# Design review: an antibody Fv against acylphosphatase

The target was an acylphosphatase from the Terrabacteria group, a small enzyme that hydrolyses acyl phosphates.

Target sequence: MKRYYGIVSGRVQGVGFRYFCQYNALRLDLTGSVKNLSNGNVEFYIQGDESKILIFLDRIQRGDGRFIQVEDYQIKEMDPVLNEKGFGYY

Starting Fv: VH: QVQLVQSGAEVKKPGASVKVSCKAFGYTFTSYKIHWVRQAPGQGLEWVGWINTYNGRTNYAQKFQGRVTMTRDTSISTAYMELSRLRSDDTAVYYCARRLPYVLPSNYFAYWGQGTMVTVSS VL: DIQMTQSPSSVSASVGDRVTIACRASQSLYDFLNWYQQRPGKAPQLLIYATDDLHSGVPSRFSGSGSGTDFTLTINSLQPEDFATYYCQQAVEGTFTFGGGTKLEIK

The site centred on the target's strand from E71 to K76, extending to neighbouring strand residues, including Y5 and I7, and to the helix bearing L54, L57 and D58. Binder residues are labelled heavy or light, and numbering is sequential along each chain.

All structures and binding effects here came from computation, not measurement. Each step applied a pair of swaps to the incumbent, the best design so far.

## Step 1

Logged light A50D + light G94Y: predicted affinity worsened. Light A50 had rested against target K76 and hydrogen-bonded to it through the backbone, while light G94 had grazed target S9. The variant could not be placed reliably, which left the cause open.

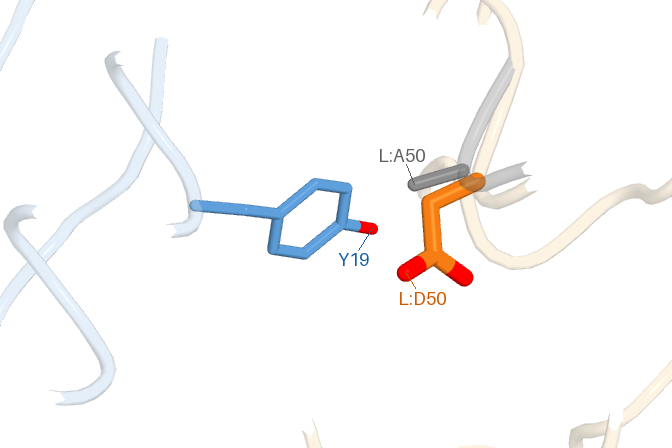
Light A50D near target Y19, with the old binder overlaid on the new pose, the old side chain gray, the new one orange and the target blue. Throughout, dashed lines are the polar contacts of just the one model drawn; only those that persist from model to model count as bonds in the text.

## Step 2

Heavy K33R + light V92L amounted to a downgrade in predicted binding. Heavy K33 had hydrogen-bonded to the backbone of target E71, and light V92 had brushed target N41 and Q74. Both swaps added size while conserving chemistry, but without a trustworthy pose, crowding was only a guess.

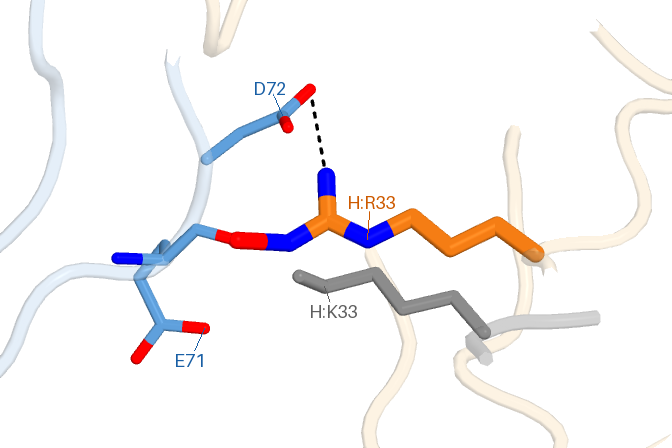
Heavy K33R with target E71 and D72.

## Step 3

The binder was altered by heavy V103L + light D31V, and its modelled grip tightened. Light V31 kept the contact with target K76 and added target Y5, whose ring plausibly suited valine better than aspartate. Heavy L103 traded a glancing contact with target L54 for equally faint ones with L57 and Y73, while heavy L104 left target Y4. Both swaps were carried forward.

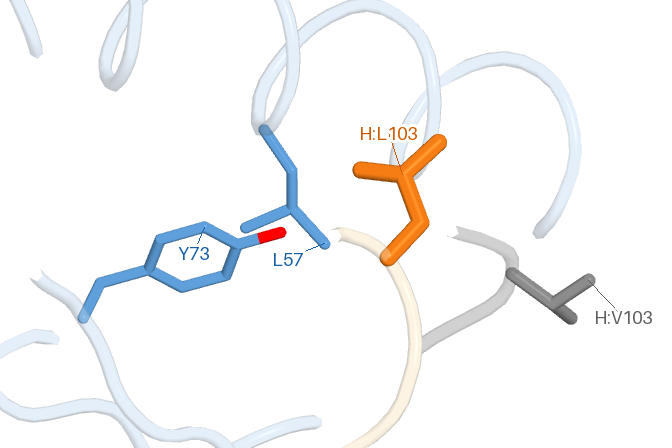
Heavy V103L with target L57 and Y73.

## Step 4

Swapped into the incumbent, heavy Y102F + light F32Y severely impaired predicted binding. Light F32 had nestled among target Y5, I7, Q74, I75 and K76, and heavy Y102 had held target Y73 by packing and a backbone hydrogen bond. No dependable pose emerged. The hydroxyl added at light 32 may have fitted poorly, though the one removed at heavy 102 could also have mattered.

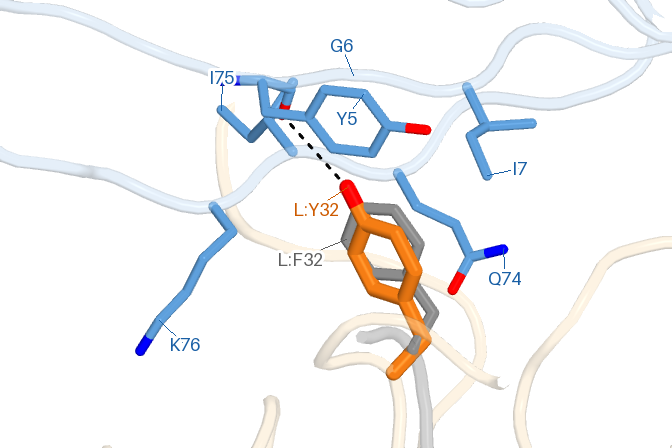
Light F32Y with target Y5, I7 and Q74 to K76.

## Step 5

Logged heavy S106Q + light F32I: predicted affinity fell sharply. Heavy S106 had only skimmed target Q74, so losing the well-packed ring of light F32 seemed the likelier cause. The new pose was too uncertain to check this.

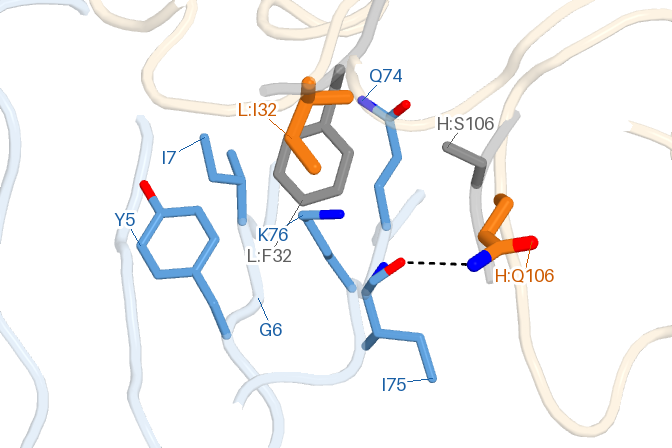
Light F32I and heavy S106Q with target Y5, I7 and Q74 to K76.

## Step 6

Heavy N107F + light F32L was a major downgrade in computed binding. Heavy N107 had hydrogen-bonded to target D72 and lain against Q74. Phenylalanine lacks that side-chain donor, and leucine lacks the flat face of light F32. Either loss could have hurt, but the new contacts were unresolved.

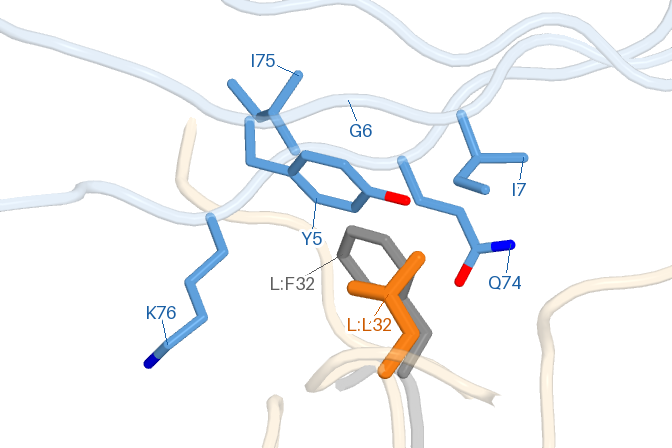
Light F32L with target Y5, I7 and Q74 to K76.

## Step 7

The binder received heavy N107L + light F32L, and its predicted grip loosened greatly, again without a reliable pose. A smaller hydrophobe at heavy 107 brought no rescue, consistent with a need for the donor to target D72, the light F32 ring, or both.

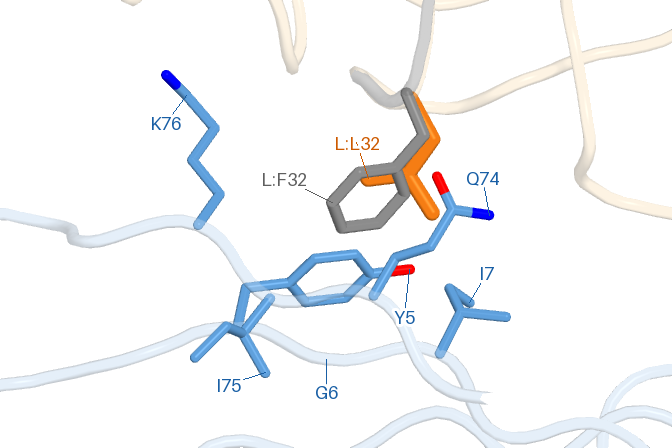
Light F32L beside target Y5 to I7 and Q74 to K76.

## Step 8

Introduced into the incumbent, heavy Y102T + light D53L left predicted binding about the same. Heavy T102 let go of target Y73, and light L53 replaced a salt bridge to target K76 with packing. The pose shifted: heavy K33 and heavy R57 lost their bonds to target E71, while heavy L104 reached target Y4 and light Y30 hydrogen-bonded to target N39. Gains apparently offset losses, and the incumbent stayed.

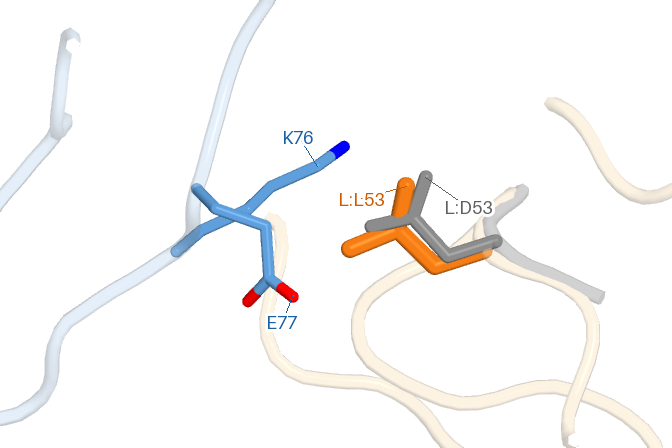
Light D53L with target K76 and E77, the old binder overlaid on the new pose.

## Step 9

Logged light V92A + light T95R: predicted affinity improved. Light A92 merely brushed target Q74, and light 95 had no stable contact before or after. Light Y30 gained a hydrogen bond to target N39, while heavy N107 stopped packing against target Q74. These contacts did not clearly explain the gain. Both swaps were kept.

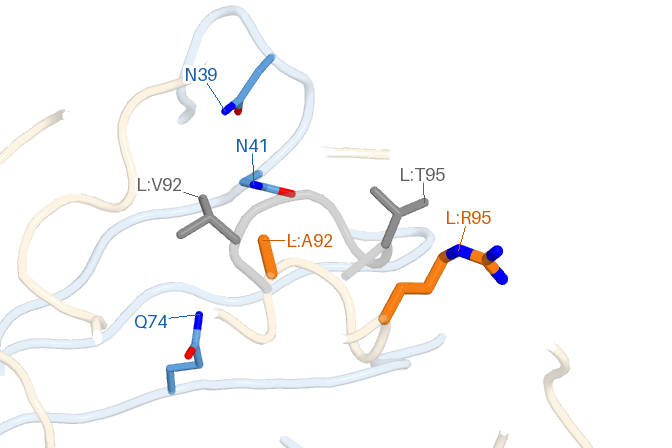
Light V92A and light T95R with target N39, N41 and Q74.

## Step 10

Heavy P105Y + heavy F109L was an upgrade in modelled binding. Heavy P105 had leaned on target Y73, whereas neither new residue engaged the target steadily. However, the heavy L103 backbone and heavy S106 gained hydrogen bonds to target Y73, even as light Y30 lost its bond to target N39. CDR-H3 may have settled better against the strand. This became the incumbent.

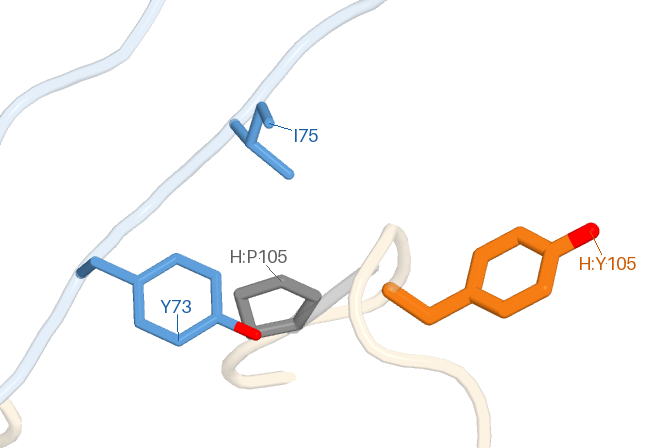
Heavy P105Y with target Y73 and I75.

## Step 11

The binder was altered by heavy S31N + heavy L100E, and its computed grip loosened. Neither position held the target before or after. Heavy R99 gained a salt bridge to target D72 and light Y30 a hydrogen bond to target N39. Light E93, though, lost its packing against target S9 and its hydrogen bond to N41, which perhaps mattered more.

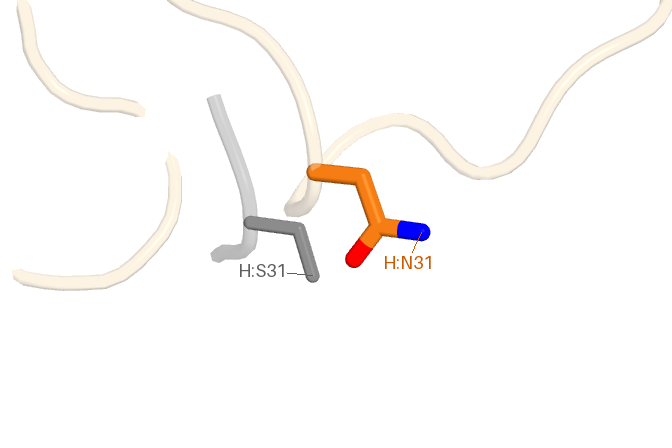
Heavy S31N, with no target residue near enough to draw.

## Step 12

Swapped into the incumbent, heavy R57A + light D53W badly impaired predicted binding. Salt bridges vanished between heavy 57 and target E71 and between light 53 and target K76. Alanine made no lasting contact, and tryptophan lay against target E77, probably a poor exchange for paired charges.

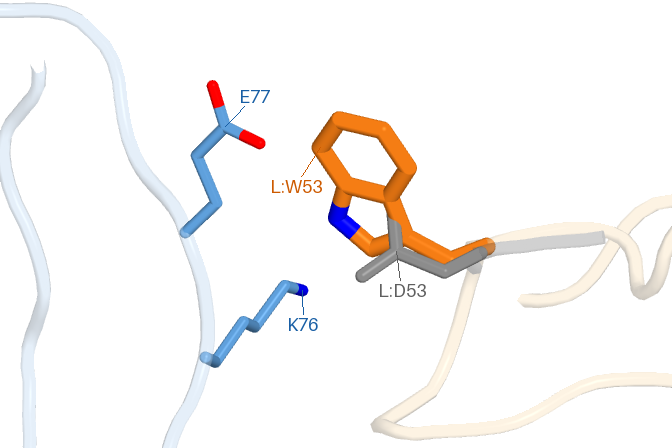
Light D53W with target K76 and E77.

## Step 13

Logged heavy R57H + light G94K: predicted affinity dropped steeply. Heavy H57 lost the salt bridge to target E71. Light K94 formed its own and packed against target E71 and D72, but glycine's backbone hydrogen bond to D72 disappeared, as did the hold of light E93 on target S9 and N41. Relocating the positive charge apparently unsettled CDR-L3.

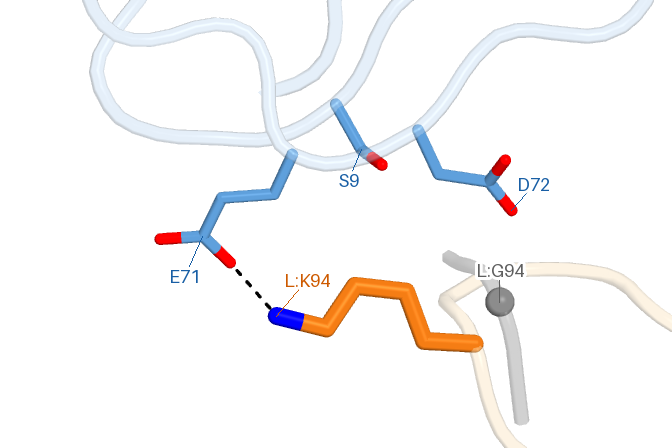
Light G94K with target S9, E71 and D72.

## Step 14

Heavy L103M + light G94R proved a large downgrade in predicted binding. Heavy L103 had packed against target D58 and bonded to Y73 through its backbone; methionine only grazed target I75. Light R94 lost target D72, light E93 lost target S9 and N41, and heavy S106 lost target Y73. Both loops seemed disturbed, despite a new backbone bond from light A91 to target Q74.

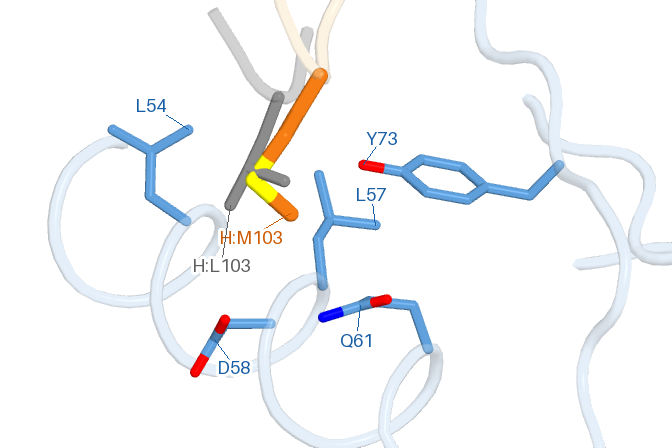
Heavy L103M with target L54, L57, D58, Q61 and Y73.

## Step 15

The binder received heavy Y54D + heavy P101G, and its modelled grip tightened. Neither position contacted the target steadily, before or after. Heavy L104 now packed against target I75, and heavy Y105 against target Y73, with a backbone-to-backbone hydrogen bond to I75. Heavy S106 lost its bond to target Y73. Glycine may have freed CDR-H3 to follow the strand, although neither swap was tested alone. Both were kept.

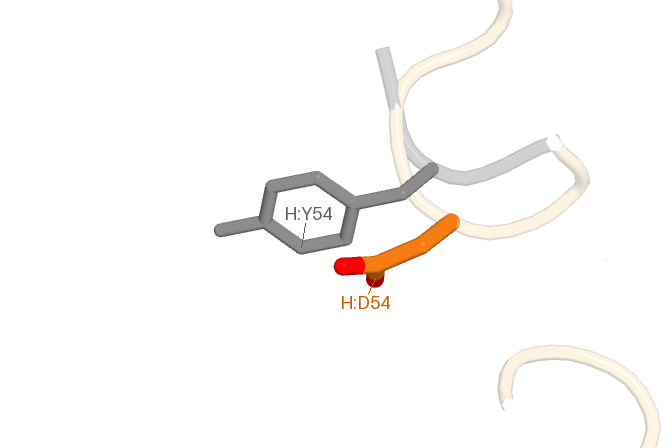
Heavy Y54D, with no target residue near enough to draw.

## Step 16

Placed in the incumbent, heavy N107K + light E93R impaired predicted binding. Heavy K107 turned a hydrogen bond to target D72 into a salt bridge. Light R93 gave up target N41, bridged to target E71 and bonded to D72 through its backbone. Meanwhile heavy R57 lost target E71, and heavy L104 and heavy Y105 lost packing against target I75 and Y73. The new charge pairs seemingly displaced more useful contacts.

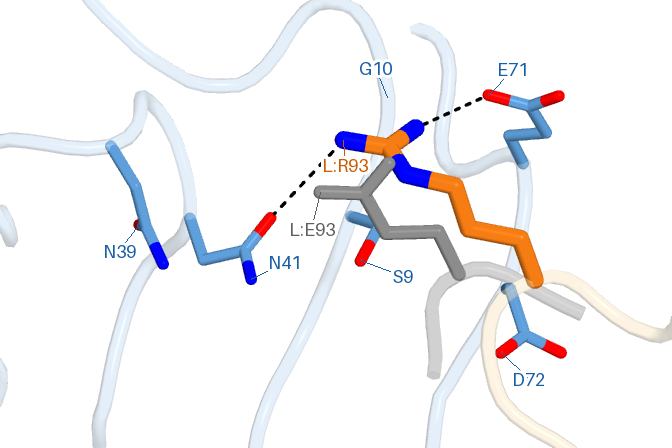
Light E93R with target S9, N39, N41, E71 and D72.

## Step 17

Logged light A50D + light G94R: predicted affinity worsened greatly. Light D50 still touched target K76 but lost the backbone bond to it. Light R94 exchanged the backbone bond to target D72 for a salt bridge to E71. Hydrogen bonds appeared elsewhere, but heavy Y105 lost its pairing with target I75, and light Y30 and light V31 came off target L37 and Y5, suggesting a poorer overall fit.

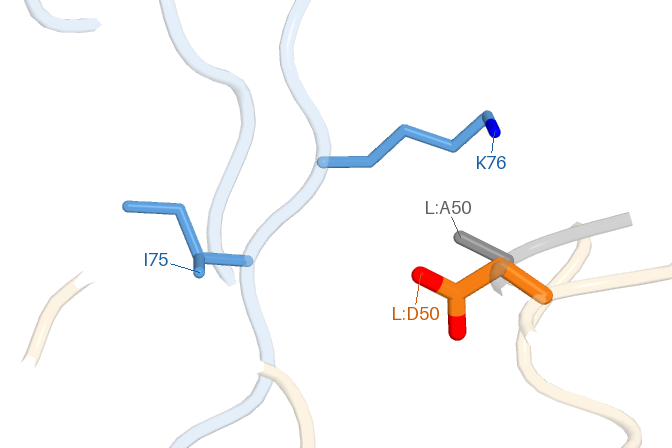
Light A50D with target I75 and K76.

## The resulting design

The best design came from step 15, with far better predicted binding than the start and a confidently modelled interface. It carried heavy Y54D + P101G + V103L + P105Y + F109L and light D31V + V92A + T95R.

Final Fv: VH: QVQLVQSGAEVKKPGASVKVSCKAFGYTFTSYKIHWVRQAPGQGLEWVGWINTDNGRTNYAQKFQGRVTMTRDTSISTAYMELSRLRSDDTAVYYCARRLGYLLYSNYLAYWGQGTMVTVSS VL: DIQMTQSPSSVSASVGDRVTIACRASQSLYVFLNWYQQRPGKAPQLLIYATDDLHSGVPSRFSGSGSGTDFTLTINSLQPEDFATYYCQQAAEGRFTFGGGTKLEIK

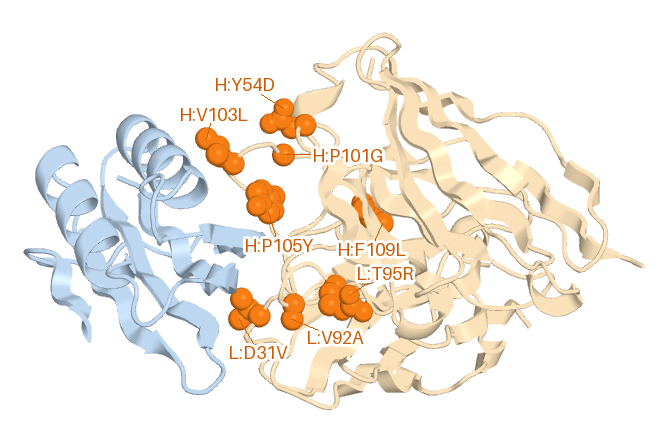
The whole final complex, with the target pale blue, the binder pale orange and side chains changed from the start as orange spheres.

## What this target wanted

Because swaps came in pairs, preferences at single positions remained inferences. The predictions favored hydrophobic packing on both sides of the target's E71 to K76 strand. On one side, heavy L103 and heavy L104 met the helix around target L54, and heavy Y105 lay along target Y73 and I75. On the other, light Y30, V31 and F32 covered target Y5, I7, L37 and K76.

They also favored specific polar partners: heavy R57 for target E71, heavy N107 and the light G94 backbone for target D72, and light E93 for target S9 and N41. Target K76 was held by small light A50 and acidic light D52 and D53, although leucine at light 53 was tolerated in one shifted pose.

The predictions argued against replacing light F32, putting bulk at light 94 or placing aspartate at light 50, since every such variant fared worse. They likewise disfavored new salt bridges gained at the expense of existing packing and backbone hydrogen bonds.